# Side-chain requirements of a nanobody against a DUF4286 family protein

A helical surface made largely of polar residues poses a chemical problem: its amides, hydroxyls and charges are already well served by water, and a binder must compensate for the water it displaces. The site examined here was such a surface, on a DUF4286 family protein from *Bergeyella cardium*, and the binder was a nanobody. All structures and changes in binding came from computation, and none was measured.

Target sequence: MSILSLTFHCPEAVIKNWEKYFNQQLLQSIQGFKSVHQHIFSEIYSEMINEGKNYNLLLFFSTSSDRDDFLNSELLHLKDTIETIFSGEVMTFATLLNAISSSL

Starting nanobody: EVQLQASGGGLVQAGGSLRLSCAASRSLDGLLIFGWYRQAPGKQRELVASINRYGKIYYPDSVKGRFAISRDNAENTVYLQMNSLKPEDTAVYYCNTVDRSADQFWGQGTQVTVSS

Here is the predicted structure of the unmutated complex.
């Protein structure tokens, strides 16, 4: 199981508009990601976070090839969308994960 | 704050073409992204084309090479040219846009039916 972990850092000033975006657009867009068969979208809680909010999106792929195709297509569009809406203020960090064990 | 009016749907034979229009009630200059979506009965709404304020365009693989999005700032209108239509393109098509406050606005749907 190939996983893409996307972490979004939203400075305080953009949190309201970010939450509007993910409720109205991001969650709908995820349903259209044909190579993605499961997702988990979460707010990251940490006592070490003093400014803004962080969010994580886990995307689950059947193969590493499907994930690689996504990285070079849908992900680039998603990043471009976020950059356009938030004027580059929302930071997106991508991590590739290969599952060793899962009960999902 | 902005009203969108989608039009141009209809019945067409497979292999045919249609051009959809999405007229905005105001200038496109304050709007960040325009999208065309479609929804077939019992299916999720899916993006089929988008164009951002800088002219950058995206298509999913299912329509790439067959559909073309464009915008006409003078007419406050965004278009979707659909060529080589297939029965699986049958759906209600919606346009949308996102403004500077991240508010999303949707047009009413226009039916596209592709017969074999």

Residues are numbered sequentially along each chain, without an antibody numbering scheme. Each variant was built from, and compared with, the best design up to that point, termed the parent sequence.

## 1. Leu32 to His, Arg53 to Lys and Gln104 to Glu

In the binder, Leu32 of CDR1 lay against target Ile85, Arg53 of CDR2 had no stable partner, and Gln104 of CDR3 hydrogen-bonded to target Gln24 and touched Gln25. With all three mutated, the nanobody was predicted to bind less well, and the parent sequence was kept.

His32 hydrogen-bonded to the backbone of target Thr84, which Lys53 grazed. Glu104 retained only the Gln25 contact, and binder Val98 and Ala102 also reached that residue. Losing the Ile85 packing and Gln24 bonds may have outweighed these gains, although no mutation was isolated.

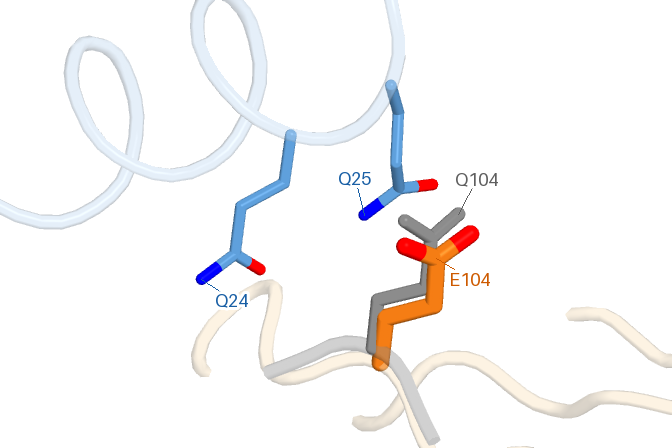
Binder Gln104 to Glu beside target Gln24 and Gln25, with the old side chain gray, the new one orange and target residues blue. Dashes in these pictures mark polar contacts in a single prediction; only those that persist from model to model count as bonds in the text.

## 2. Ser101 to His

Binder Ser101, in CDR3, made a backbone hydrogen bond to target Lys20. Histidine here would probably leave binding about the same, and it was not adopted. The bond persisted, presumably because it did not depend on the side chain.

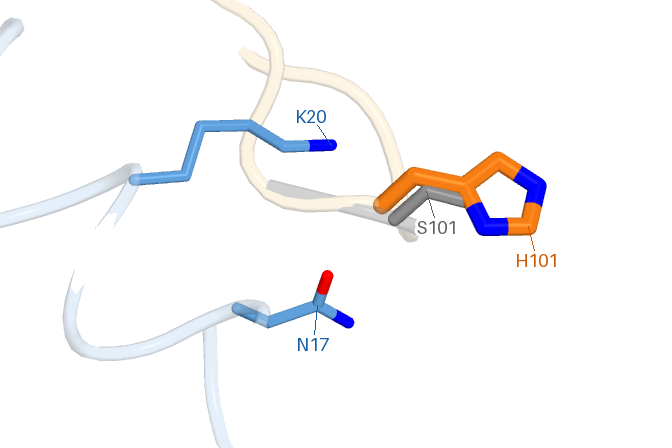
Binder Ser101 to His, with target Asn17 and Lys20.

## 3. Tyr58 to Gly

Binder Tyr58, in CDR2, rested against target His77. The glycine variant was predicted to associate far less readily than the parent sequence and was discarded. No reliable bound arrangement emerged. Glycine removes the ring and loosens the backbone, and either could have undermined this contact.

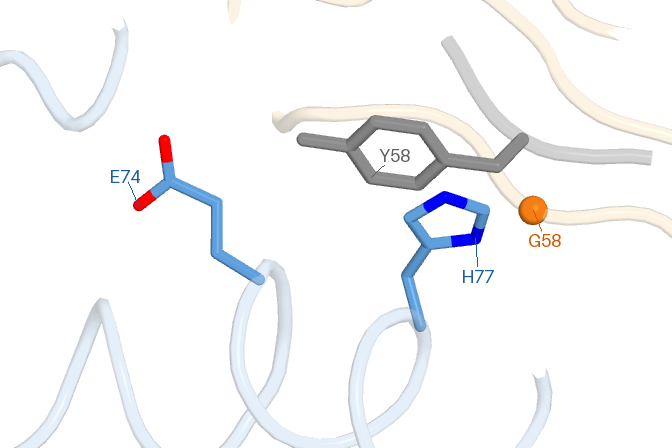
Binder Tyr58 to Gly, with target Glu74 and His77.

## 4. Ala102, Asp103 and Gln104 to Tyr

Along the binder's CDR3, Ala102 touched target Asn17, Asp103 formed a salt bridge with Lys20, and Gln104 engaged Gln24 and Gln25. With tyrosine at all three positions, computed binding went down, so the parent sequence stayed.

Tyr102 extended to target Ile85 and Phe86, and Tyr104 spread over Lys20, Tyr21, Gln24 and Gln25. The binder also gained contacts with target Gln28 and Glu74. However, Tyr103 found no stable partner, and the salt bridge and the hydrogen bonds to Lys20 and Gln24 disappeared. Broader packing apparently could not replace these polar pairings.

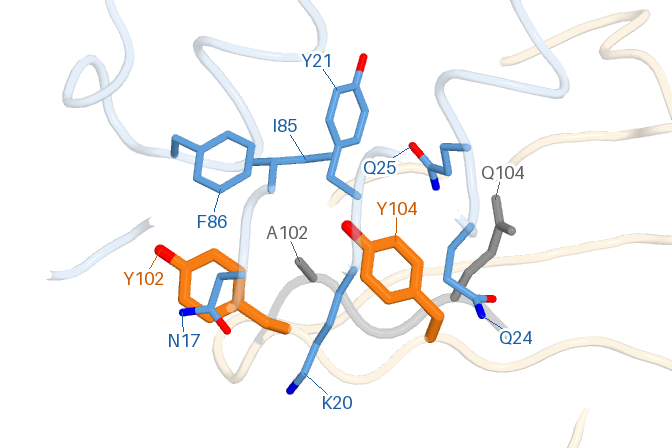
Binder Gln104 to Tyr and Ala102 to Tyr, with target Asn17, Lys20, Tyr21, Gln24, Gln25, Ile85 and Phe86.

## 5. Asn52 to Phe

Binder Asn52, in CDR2, only brushed target Thr84. With phenylalanine in its place, the nanobody was predicted to bind better, and this variant became the parent sequence.

The ring lay across target His77, Asp80, Thr81 and Thr84, while binder Leu32 gained contact with Thr84 and Ser50 with His77. Polar side chains also contain nonpolar carbon, such as the threonine methyl, and phenylalanine probably buried a surface that asparagine had left open.

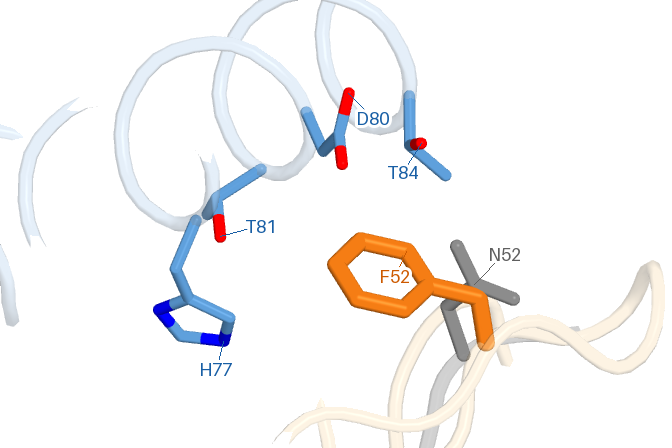
Binder Asn52 to Phe, with target His77, Asp80, Thr81 and Thr84.

## 6. Tyr58 to Gly alongside Phe52

Binder Tyr58 still lay against target His77 in the new parent sequence. Were it mutated to glycine, binding would probably be severely compromised, and the mutation was again rejected. The complex could not be placed with confidence, suggesting that Phe52 was no substitute for Tyr58.

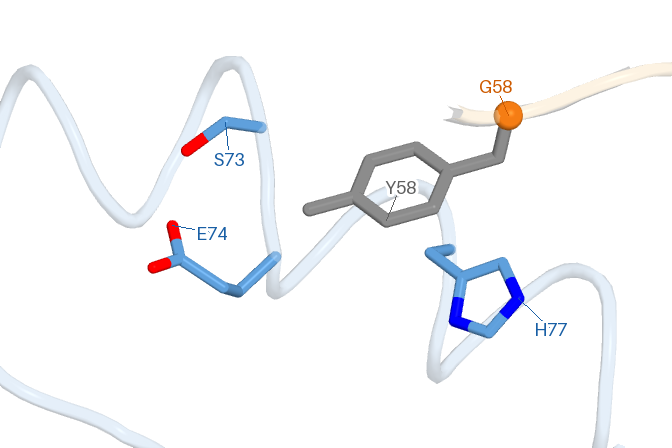
Binder Tyr58 to Gly, laid onto the parent's pose, with target Ser73, Glu74 and His77.

## 7. Ser101 to Asp

Binder Ser101 met target Lys20 through its backbone. The aspartate variant was expected to associate about as readily as the parent sequence, which was retained. The backbone bond survived, and the new carboxylate formed no salt bridge with the lysine.

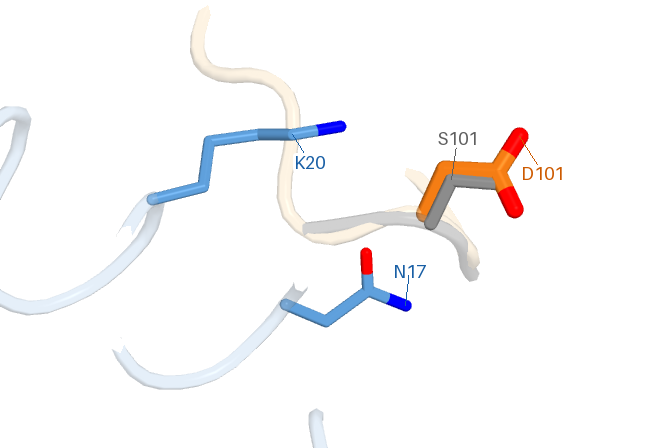
Binder Ser101 to Asp, with target Asn17 and Lys20.

## 8. Ile33 to Leu, Lys56 to Tyr and Tyr58 to Phe

Binder Ile33, in CDR1, sat against target Thr81, Thr84 and Ile85. In CDR2, Lys56 formed a salt bridge with target Asp80, and Tyr58 touched His77. Predicted binding fell steeply, and the set was dropped.

No dependable pose was obtained. Tyrosine could not supply the charge of Lys56, but the altered branching at position 33 or the missing hydroxyl at 58 may also have mattered.

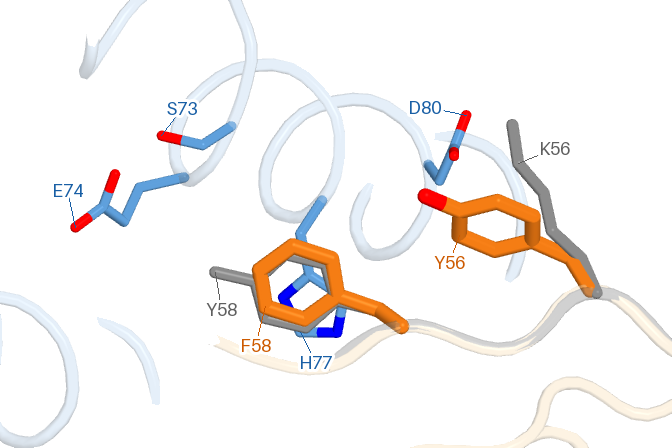
Binder Tyr58 to Phe and Lys56 to Tyr, laid onto the parent's pose, with target Ser73, Glu74, His77 and Asp80.

## 9. Asp103 to Glu

Binder Asp103 paired its charge with target Lys20. With glutamate, the nanobody was predicted to bind about equally well, and aspartate was kept. Glu103 preserved the salt bridge and added a hydrogen bond to target Gln24, so either acid seemed adequate.

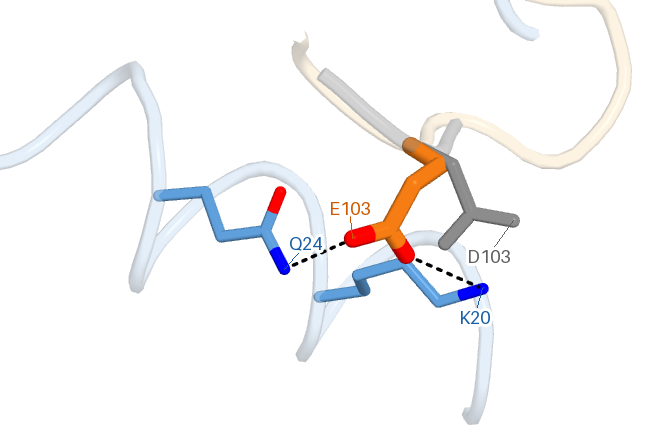
Binder Asp103 to Glu, with target Lys20 and Gln24.

## 10. Tyr58 to Gln

This mutation exchanged the binder ring touching target His77 for a flexible amide. Binding would probably be greatly impaired, so Tyr58 remained. As with glycine, no credible complex emerged, which suggested that the position needed the broad aromatic face of tyrosine.

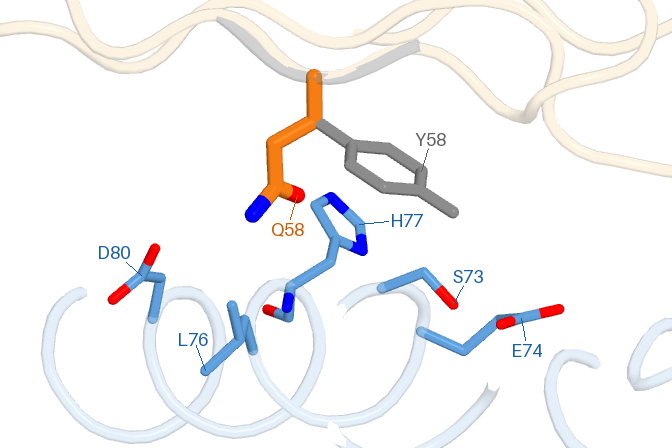
Binder Tyr58 to Gln, laid onto the parent's pose, with target Ser73, Glu74, Leu76, His77 and Asp80.

## 11. Ile33 to Asn, Lys56 to Arg and Asp103 to Glu

Binder Ile33 covered target Thr81, Thr84 and Ile85, while Lys56 and Asp103 paired with target Asp80 and Lys20, respectively. The variant was predicted to associate far less readily than the parent sequence and was set aside.

Its placement was uncertain. Glu103 alone had been tolerated and Arg56 conserved the charge, so a polar amide on the nonpolar patch was the likeliest cause, though this was not tested separately.

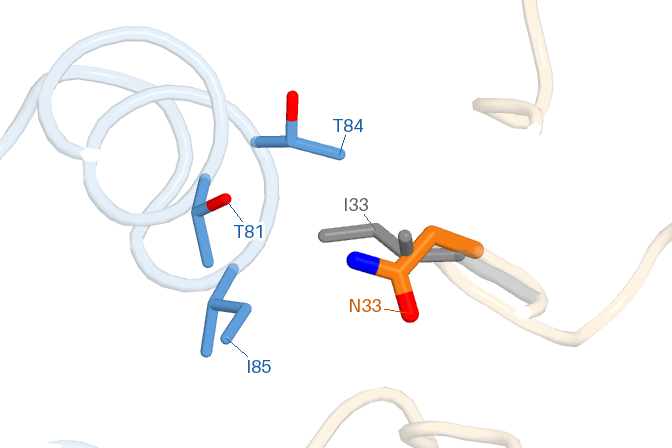
Binder Ile33 to Asn, laid onto the parent's pose, with target Thr81, Thr84 and Ile85.

## 12. Ser50 to Tyr, Arg100 to Ser and Ser101 to Leu

Binder Ser50, in CDR2, hydrogen-bonded to target His77. In CDR3, Arg100 skimmed target Asn17 and Ile85, and Ser101 bonded to Lys20. Computed binding dropped sharply, leaving the parent sequence in place.

No trustworthy pose was found. Tyr50 may have crowded His77, already bordered by binder Leu47, Phe52 and Tyr58, but the other mutations could not be excluded.

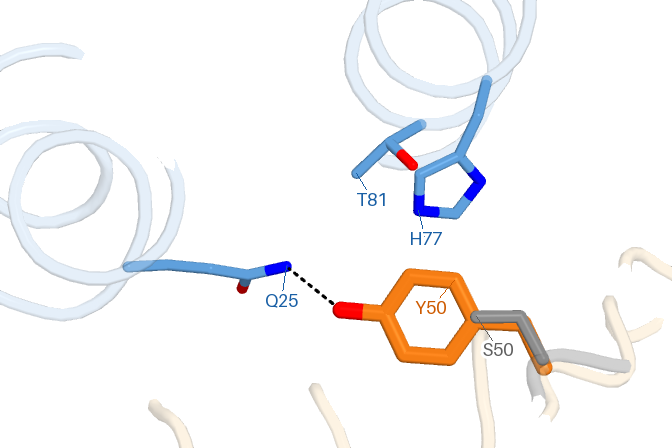
Binder Ser50 to Tyr, with target Gln25, His77 and Thr81.

## 13. Arg100 to His, Ser101 to Gln and Ala102 to Thr

Binder Arg100 lightly touched target Asn17 and Ile85, Ser101 bonded to Lys20, and Ala102 met Asn17. With these mutations, the nanobody was expected to bind more weakly, and none was carried forward.

His100 had no stable partner, Gln101 kept the backbone bond, and Thr102 additionally reached target Ile85 and Phe86. These contacts did not readily explain the decline.

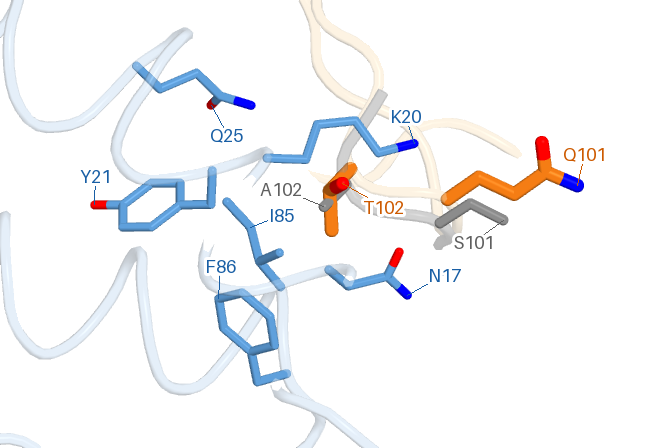
Binder Ala102 to Thr and Ser101 to Gln, with target Asn17, Lys20, Tyr21, Gln25, Ile85 and Phe86.

## 14. Gln104 to Thr

Binder Gln104 hydrogen-bonded to the backbone of target Gln24 and lay against Gln25. Threonine here would probably improve binding, and this variant became the parent sequence.

Thr104 sat against Gln24 and bonded to it through its own backbone, while binder Asp103 gained a hydrogen bond to the same residue. The short, branched side chain may have settled the loop more favorably against the helix.

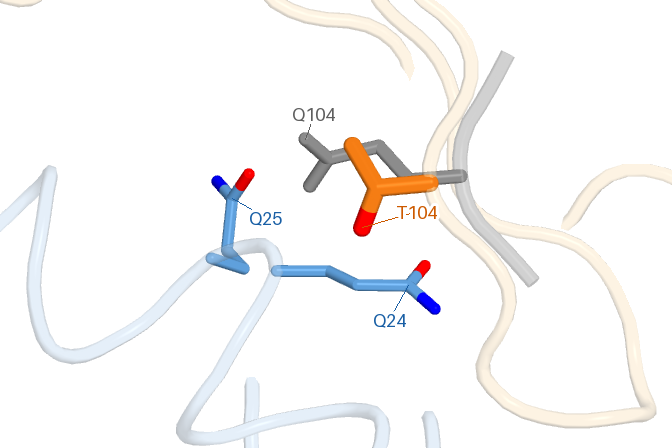
Binder Gln104 to Thr, with target Gln24 and Gln25.

## 15. Asn96 to Leu

Binder Asn96, at the base of CDR3, made marginal contact with target Gln25. The leucine variant was predicted to associate less readily than the parent sequence and was rejected. Leu96 made no lasting target contact, and the loss of an amide able to partner Gln25 was a plausible cause.

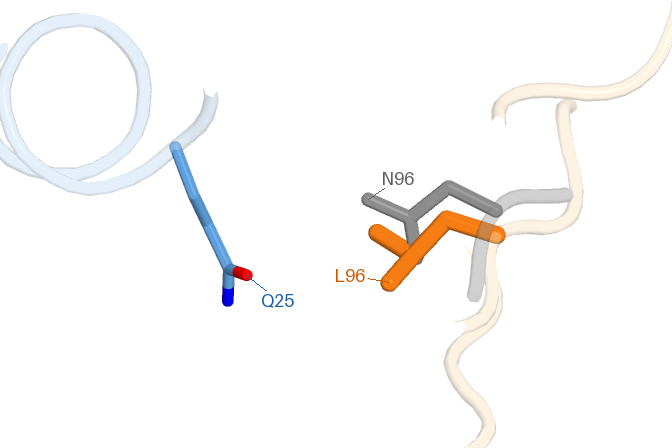
Binder Asn96 to Leu, with target Gln25.

## 16. Arg53 to Ile, Val98 to Ile and Ser101 to Asp

Binder Arg53 lacked a stable partner, Val98 in CDR3 touched target Ile85, and Ser101 bonded to Lys20. Predicted binding went up, and all three mutations were adopted.

Ile53 grazed target Thr84, Ile98 spanned Gln25 and Ile85, and Asp101 kept the backbone bond. Aspartate alone had been neutral in an earlier parent, so added nonpolar contact from the isoleucines was a reasonable but unproven explanation.

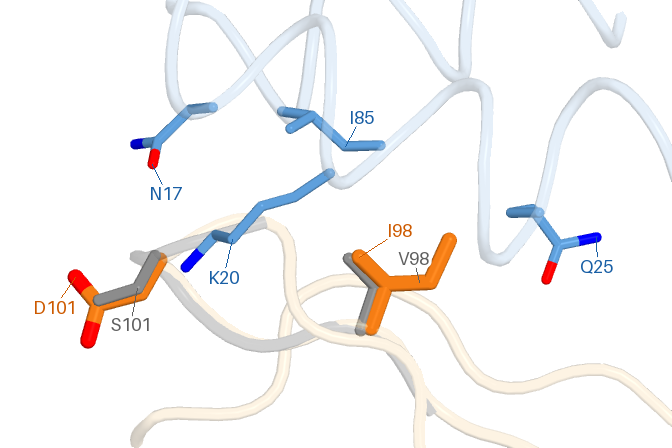
Binder Val98 to Ile and Ser101 to Asp, with target Asn17, Lys20, Gln25 and Ile85.

## The resulting design

Variant 16 was the best overall, carrying Phe52, Ile53, Ile98, Asp101 and Thr104. It was predicted to bind far better than the starting nanobody, with a confidently modelled interface.

Final nanobody: EVQLQASGGGLVQAGGSLRLSCAASRSLDGLLIFGWYRQAPGKQRELVASIFIYGKIYYPDSVKGRFAISRDNAENTVYLQMNSLKPEDTAVYYCNTIDRDADTFWGQGTQVTVSS

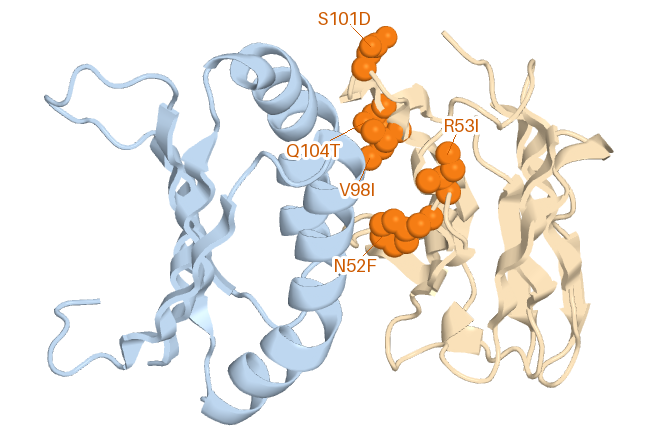
The final complex, with the target pale blue, the binder pale orange and side chains that differ from the start as orange spheres.

In this model, the binder's framework also took part. Tyr37 joined Asn96 in hydrogen bonding to target Gln25, and Trp106 lay against Gln28. Binder Glu46 formed a salt bridge with target Lys34, although the like charge of binder Arg38 lay nearby.

## What the target asked of a binder

Along the target helix bearing His77 to Ile85, the predictions favored aromatic and aliphatic cover, with phenylalanine at binder position 52 and tyrosine at 58. Less direct evidence supported Leu32, Ile33 and Ile98 around target Ile85, a small Ser50 beside His77, and Lys56 opposite Asp80.

Around target Lys20, Gln24 and Gln25, they favored polar partners: an acid at binder position 103, threonine at 104 and asparagine at 96. Position 101 acted through its backbone and accepted serine, histidine or aspartate.

The predictions argued most clearly against removing the ring at binder position 58, and also against leucine at 96. Combined mutations further cautioned against polarity at 33, bulk at 50, and trading the salt bridges and hydrogen bonds for additional aromatic contact.